# Minibinder mutants against a probable ribose-5-phosphate isomerase B

The target is a probable ribose-5-phosphate isomerase B from Mycoplasmatota.

Target sequence: MSFNIFIASDHTGLTLKKIISEHLKTKQFNVVDLGPNYFDANDDYPDFAFLVADKVKKNSDKDLGILICGTGVGVCMAANKVKGVLAALVVSEKTAALARQHDNANVLCLSSRFVTDSENIKIVDDFLKANFEGGRHQRRIDKIIRYEKETE

Starting binder: MTELEKYQEDLKIVNNIIKVILQVTINIKDYGVPNGIYTEEQAADLRMYYLKKYYVYKARREELEALIKEAKQ

Folding the sequences together gives this model.
């Protein structure tokens, strides 16, 4: 694999982050854990979201990110503020592949509190196996990309 | 994927989850408390949380092992 998967979480996702990282390492992915390494109930999810998003945007056509918080909503909102990032909140295995296939998401956002660790692993696997389908999906994504550039 | 292959894949996932839970639990006691990362009270709360998770996945592992045995008969 010639690309990186950057992963981070707030305190709610500390264990899930380690579970996903270990799982992906056994599959020979190049995983870069951007923290935290220890539990801190006072940490703030945007700090970790921006760390991952800033790394992903530097090579946004190849590198991927995984972000975790309690609901996944907060990290997804924060990551989507970073130009070049298309973050998708996925809380069901049913939509995991579609986030790649239809929406070209380059950051996957997960819930530590409302999705089991088992299901989150299946979501990650399905997301990573999928490829963007282009076509009419590219036309829609191009509207988002154009909006980002025009409102600088 | 056959039903048997699905159970076998699920078992691999569950075994990995259990492995990480055990590693994290040991690190709370052997590293987190001695190095001042957690208070004893925080560590006790975290250990209880992970013990509950462990038993959920241990039960699922036992169920999967039985399903695999049945599927091979």
């Amino acid at each position: 694999m010639s690309f990186n998967i950057f992963i981070a979480s707030d305190h709610t996702g500390l264990t899930l982050k380690k579970i996903i990282s270990e799982h992906l390492k056994t599959k020979q992915f190049n995983v870069v854990d951007l923290g935290p390494n220890y539990f801190d109930a006072n940490d703030d999810y945007p700090d970790f979201a921006f760390l991952v998003a800033d790394k992903v945007k530097k090579n946004s056509d190849k590198d991927l990110g995984i972000l975790i918080c309690g609901t996944g909503v907060g990290v997804c909102m924060a990551a989507n503020k970073v130009k070049g990032v298309l973050a998708a909140l996925v809380v069901s295995e049913k939509t995991a592949a579609l986030a790649r296939q239809h929406d070209n998401a380059n950051v996957l956002c997960l819930s530590s509190r409302f999705v089991t660790d088992s299901e989150n692993i299946k979501i990650v696997d399905d997301f990573l196996k999928a490829n963007f389908e282009g076509g009419r999906h590219q036309r829609r994504i191009d509207k988002i990309i154009r909006y980002e550039k025009e409102t600088e | 994927m056959t039903e048997l292959e699905k159970y076998q894949e699920d078992l691999k996932i569950v075994n990995n989850i259990i492995k990480v839970i055990l590693q994290v639990t040991i690190n709370i006691k052997d590293y987190g408390v001695p190095n001042g990362i957690y208070t004893e009270e925080q560590a006790a709360d975290l250990r209880m949380y992970y013990l509950k998770k462990y038993y959920v996945y241990k039960a699922r592992r036992e169920e999967l092992e039985a399903l695999i045995k049945e599927a091979k008969q």

All structures and changes in binding described here are computed predictions, and none has been measured.

1. The first mutant carries p.Tyr50Glu in the binder's helix 2, where the tyrosine lies against target Thr15 and hydrogen-bonds to it. Predicted binding is essentially unchanged, so the starting design remains the running best. Glutamate also makes the hydrogen bond, but the binder sits differently, which clouds the comparison.

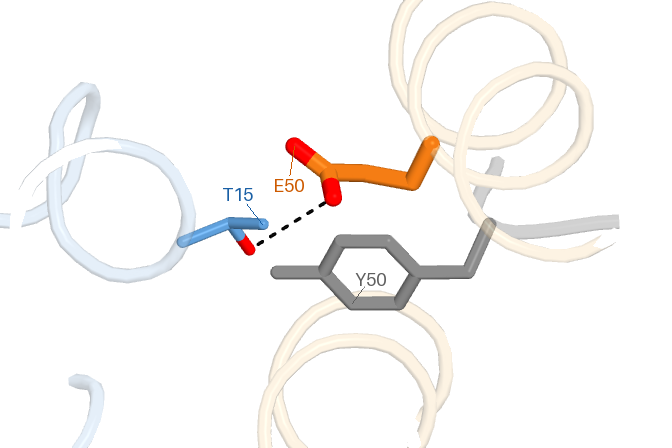
Binder mutation p.Tyr50Glu beside target Thr15, with the old side chain gray, the new one orange and the target residue blue. Throughout, dashed lines are the polar contacts of just the one model drawn; the description keeps to bonds found in a majority of the models.

2. In helix 1, p.Asp10Lys and p.Ile13Asn replace an aspartate paired with target Lys122 and an isoleucine nestled among target Ser118, Ile121 and Lys122. Predicted affinity falls, and both are dropped. The binder cannot be placed reliably. Charge repulsion and lost hydrophobic contact are plausible causes, but the two mutations cannot be separated here.

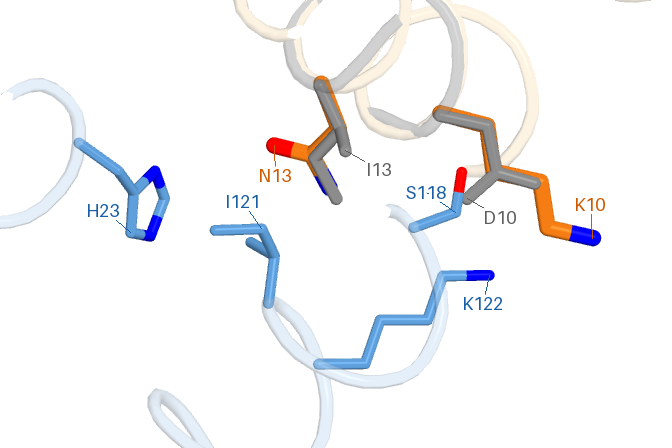
Mutations p.Asp10Lys and p.Ile13Asn, overlaid on the earlier pose, with target His23, Ser118, Ile121 and Lys122.

3. With p.Tyr57Gly, helix 2 changes at a tyrosine that hydrogen-bonds to the backbone of target Asp117 and Ser118. Predicted affinity holds level, and the tyrosine stays. Glycine makes no lasting contact, suggesting that those bonds contribute little in this design.

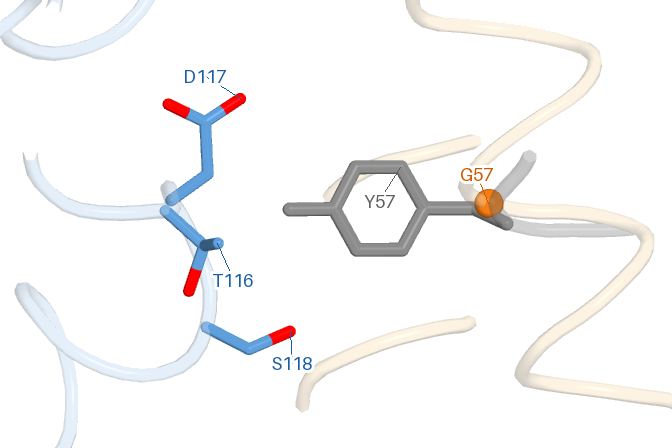
The p.Tyr57Gly site with target Thr116, Asp117 and Ser118.

4. Next, p.Ile17Val alters a helix 1 residue resting against target Ile19, Asp117 and Ser118. Predicted binding is reduced, so isoleucine is retained. No dependable pose emerges, although valine, one carbon smaller, may fill this spot less completely.

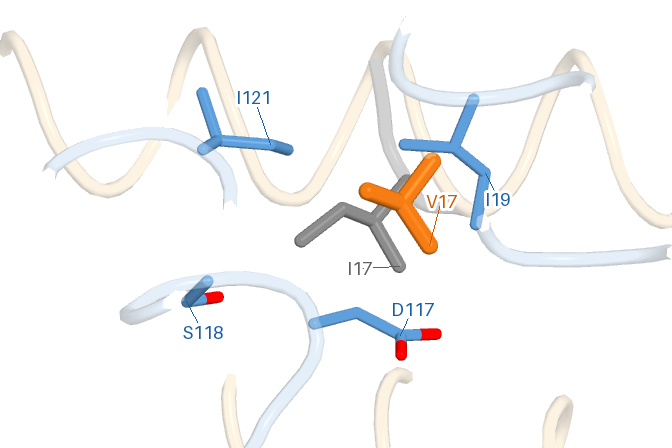
Mutation p.Ile17Val among target Ile19, Asp117, Ser118 and Ile121.

5. Further along helix 1, p.Asn27Glu replaces an asparagine with no persistent target contact. Predicted affinity rises sharply, and this mutant becomes the running best. Glu27 forms a salt bridge with target Lys18, probably because it has both the reach and the negative charge that asparagine lacks.

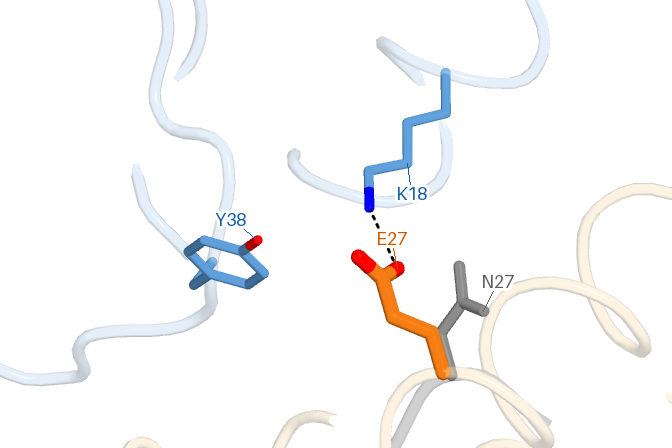
Mutation p.Asn27Glu with target Lys18 and Tyr38.

6. Now p.Tyr50Glu is made alongside binder Glu27, with the tyrosine still touching and hydrogen-bonding to target Thr15. The modelled interface improves, and the mutation is carried forward. Glutamate preserves both interactions, so the contacts alone do not explain the gain. Perhaps Glu27 steadies a pose in which an acid at position 50 is useful.

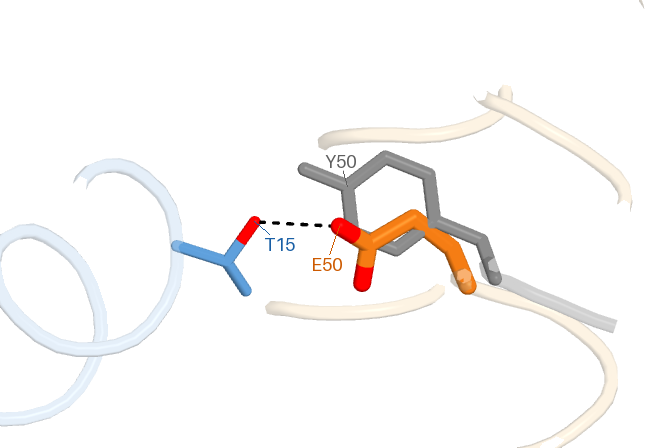
The p.Tyr50Glu site next to target Thr15.

7. At the same position, p.Glu50Phe exchanges the glutamate bonded to target Thr15 for an aromatic ring. Predicted affinity is far lower, and Glu50 stays. Phenylalanine touches the threonine but cannot hydrogen-bond to it. Binder Glu27 also loses its bridge to target Lys18, and binder Asn16 its bond to the backbone of target Ile19, so the damage appears to spread.

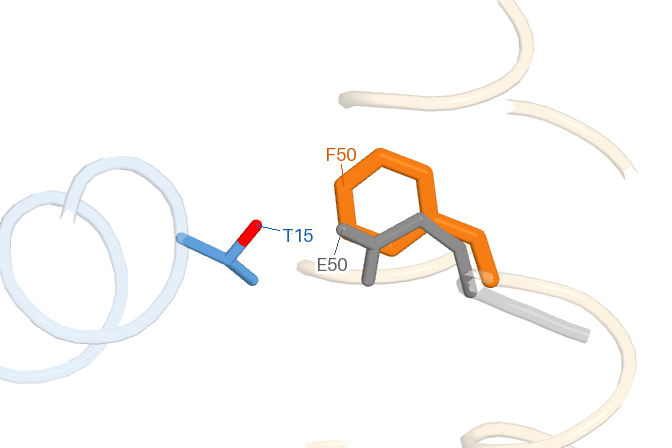
Mutation p.Glu50Phe beside target Thr15.

8. The mutation p.Tyr57Arg replaces a ring that leans on target Asp117 and bonds to the backbone there and at Ser118. Predicted affinity decreases, and the mutant is set aside. Arginine pairs with target Asp117, while binder Lys53 loses that partner and binder Asn16 loses its backbone bond to target Ile19. Since glycine is tolerated in the starting design, interference by arginine seems likelier than a need for tyrosine.

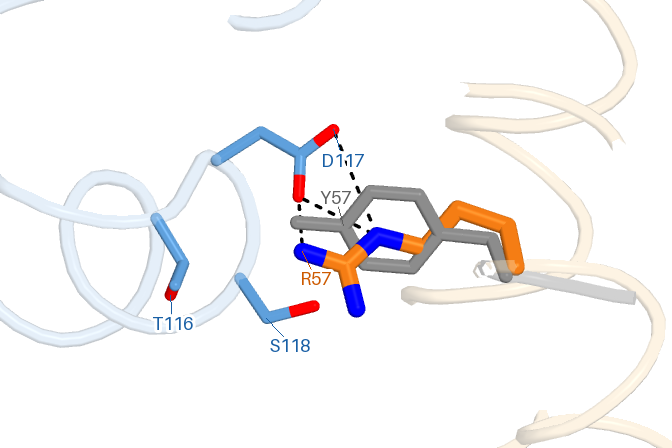
Mutation p.Tyr57Arg with target Thr116, Asp117 and Ser118.

9. In the binder's loop, p.Tyr38Leu changes a tyrosine that contacts target Phe39 and hydrogen-bonds to its backbone. Predicted binding is about the same, and the running best stands. Leucine keeps the nonpolar contact without the bond, which may be all this site needs. Elsewhere, binder Tyr57 settles against target Ser118, while binder Ile13 loses touch with target Lys122.

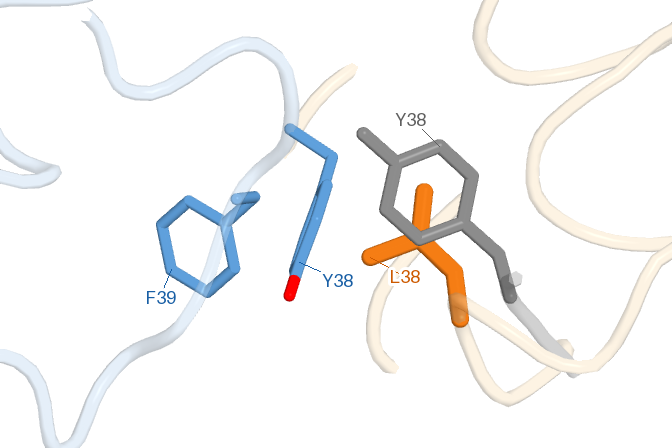
Binder mutation p.Tyr38Leu with the target's own Tyr38 and Phe39.

10. A charge reversal in helix 1, p.Lys12Glu, affects a lysine with no stable partner on the target. Predicted affinity increases, making this the running best. Glutamate has no stable partner either, though binder Ile13 gains contact with target Ser118. A more favorable long-range interaction with the target's lysines is a possible explanation.

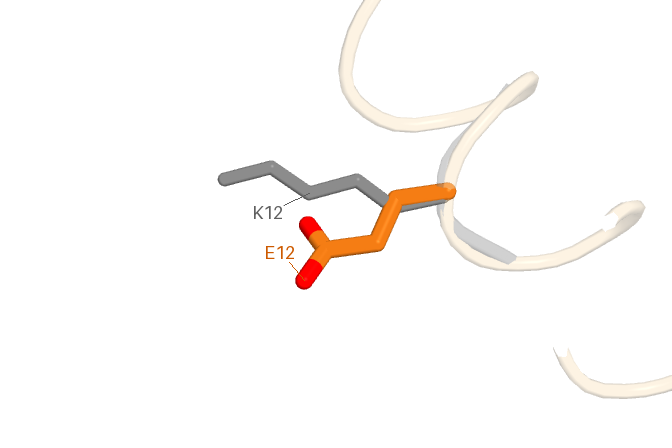
The p.Lys12Glu site, with no target residue near enough to draw.

11. In helix 2, p.Leu46Tyr replaces a leucine lying against target Phe39. The modelled interface deteriorates, so leucine is kept. Tyrosine meets the same residue, and the contacts give no clear reason, though its bulk or hydroxyl may fit poorly.

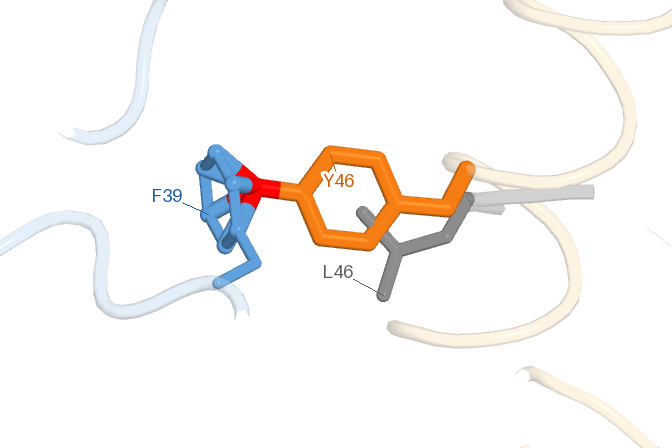
Mutation p.Leu46Tyr beside target Phe39.

12. This mutant combines p.Asn16Leu, at a helix 1 asparagine that only grazes target Ile19, Glu22 and His23, with p.Glu50Tyr, at the glutamate bonded to target Thr15. Predicted affinity is lower, and neither is kept. Leu16 lies against target Glu22 and His23, and Tyr50 maintains the threonine contacts. However, binder Val20 parts from target Glu22, and binder Tyr57 loses its packing against target Asp117 and its bond to target Ser118. Mutant 6 makes Tyr50 a suspect, but leucine's own effect is unknown.

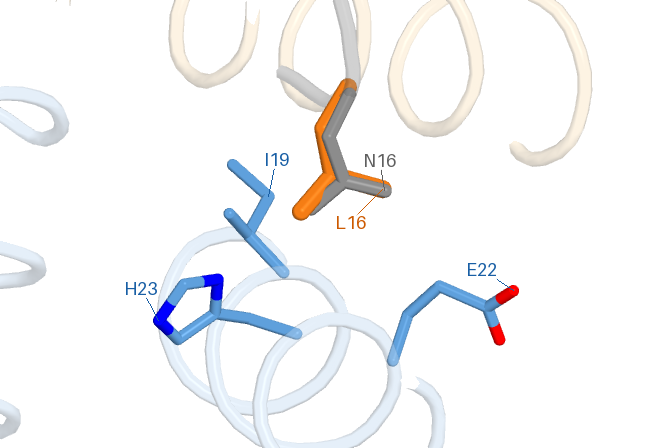
The p.Asn16Leu site with target Ile19, Glu22 and His23.

13. Two helix 1 mutations come together, p.Glu9Tyr and p.Asn16Val. The glutamate has no consistent target contact, and the asparagine brushes target Ile19, Glu22 and His23. Predicted binding is improved, and both join the running best. Tyr9 lies along target Lys122 and hydrogen-bonds to target Asp125, while Val16 fits against target Glu22 and His23. Binder Glu12 now pairs with target Lys27, and binder Ile17 reaches target Ile121. Closer packing and removal of an acid near target Asp125 may both help, but neither mutation can be credited alone.

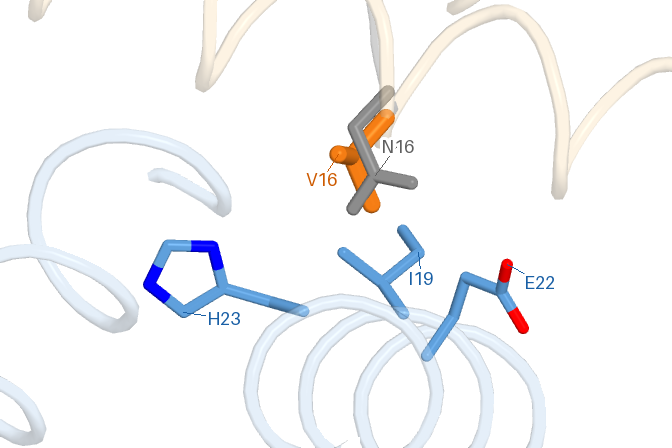
The p.Asn16Val site with target Ile19, Glu22 and His23.

14. On this background, p.Glu50Phe replaces the glutamate that touches and bonds to target Thr15. Predicted affinity falls steeply, and the mutant is discarded. The ring contacts target Thr15 and Phe39, but the binder shifts. Its Glu27 separates from target Lys18, and its Tyr57 loses contacts with target Asp117 and Ser118. The hydrogen bond at position 50 may help hold the binder in register.

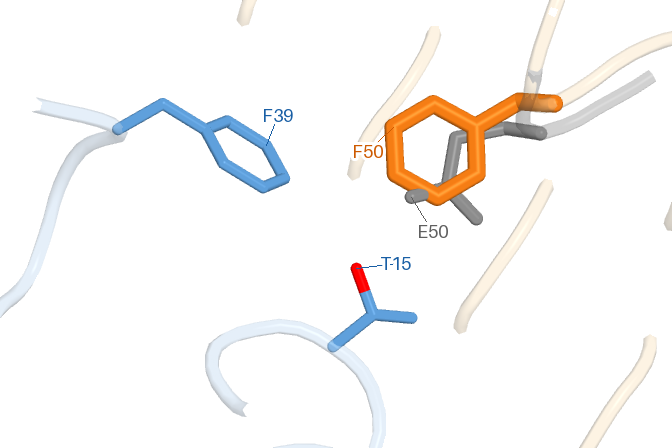
Mutation p.Glu50Phe with target Thr15 and Phe39.

15. With p.Glu50Lys, the same partner of target Thr15 takes the opposite charge. Predicted binding is reduced, leaving Glu50 in place. Lysine retains both packing and a hydrogen bond, so these alone are evidently not enough. The carboxylate's charge or geometry may suit the site better.

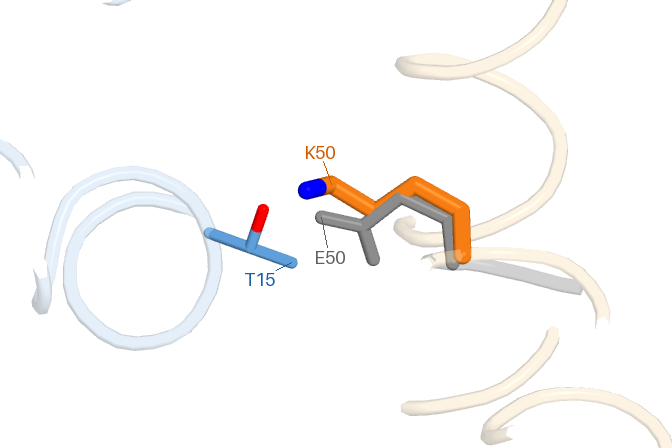
Mutation p.Glu50Lys beside target Thr15.

16. In helix 2, p.Lys53Gln neutralizes a lysine salt-bridged to target Asp117. There is little change in predicted affinity, and lysine stays. Glutamine finds no regular partner, so the bridge seems dispensable, as ion pairs exposed to water often are.

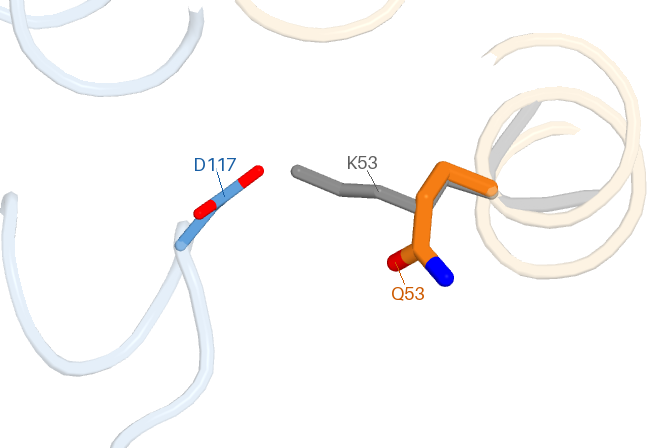
The p.Lys53Gln site with target Asp117.

17. Back in helix 1, p.Asp10Ala replaces the acid paired with target Lys122. Predicted binding is effectively unchanged, and aspartate is retained. Alanine makes no sustained contact, which suggests that losing this bridge is not by itself the trouble in mutant 2.

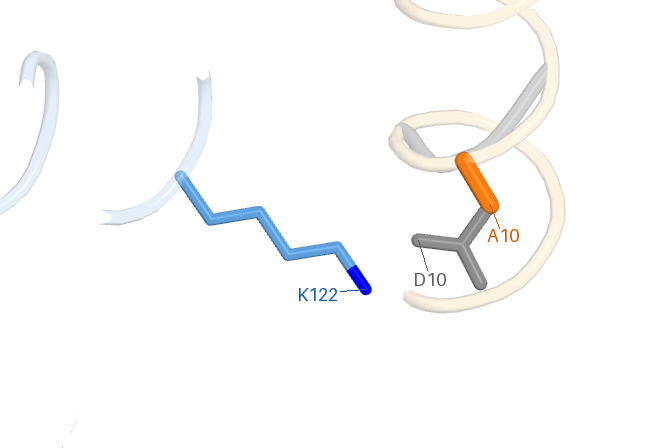
Mutation p.Asp10Ala beside target Lys122.

18. The mutation p.Glu12Gln turns the acid paired with target Lys27 into an amide. Predicted affinity stays about level, and the running best stands. Glutamine only skims target His23 and Thr26. The gain in mutant 10 may therefore owe more to removing lysine than to adding a negative charge.

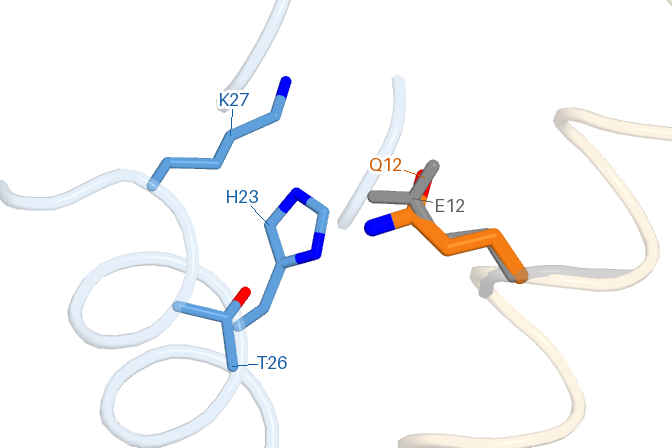
Mutation p.Glu12Gln with target His23, Thr26 and Lys27.

The overall best is mutant 13, which carries p.Glu9Tyr, p.Lys12Glu, p.Asn16Val, p.Asn27Glu and p.Tyr50Glu. Its predicted affinity is far higher than that of the start, and its interface is modelled with confidence.

Final binder: MTELEKYQYDLEIVNVIIKVILQVTIEIKDYGVPNGIYTEEQAADLRMYELKKYYVYKARREELEALIKEAKQ

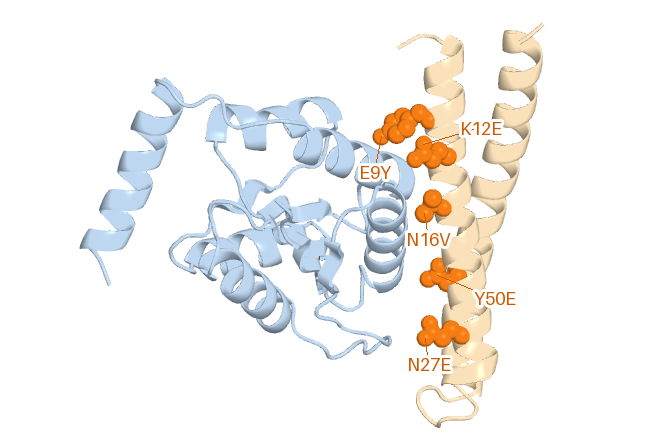
The final complex, with the target pale blue, the binder pale orange and side chains that differ from the start as orange spheres.

Against this target, the predictions favor two binder glutamates: one at position 27 to pair with target Lys18 and, with that in place, one at 50 to hydrogen-bond to target Thr15. They also favor a nonpolar face on helix 1, with Ile13, Ile17 and Val20 covering the patch around target Ile19 and Ile121, although only Ile17 is tested alone. Binder Tyr9 and Val16 are favored as a pair, leucine is preferred to tyrosine at 46 against target Phe39, and position 12 can be acidic or neutral.

Taken singly, the salt bridges from binder positions 10, 12 and 53 and the hydrogen bonds from binder Tyr38 and Tyr57 appear optional. The predictions argue most strongly against phenylalanine at 50, and also against lysine at 12 or 50, arginine at 57, valine at 17, and lysine at 10 combined with asparagine at 13.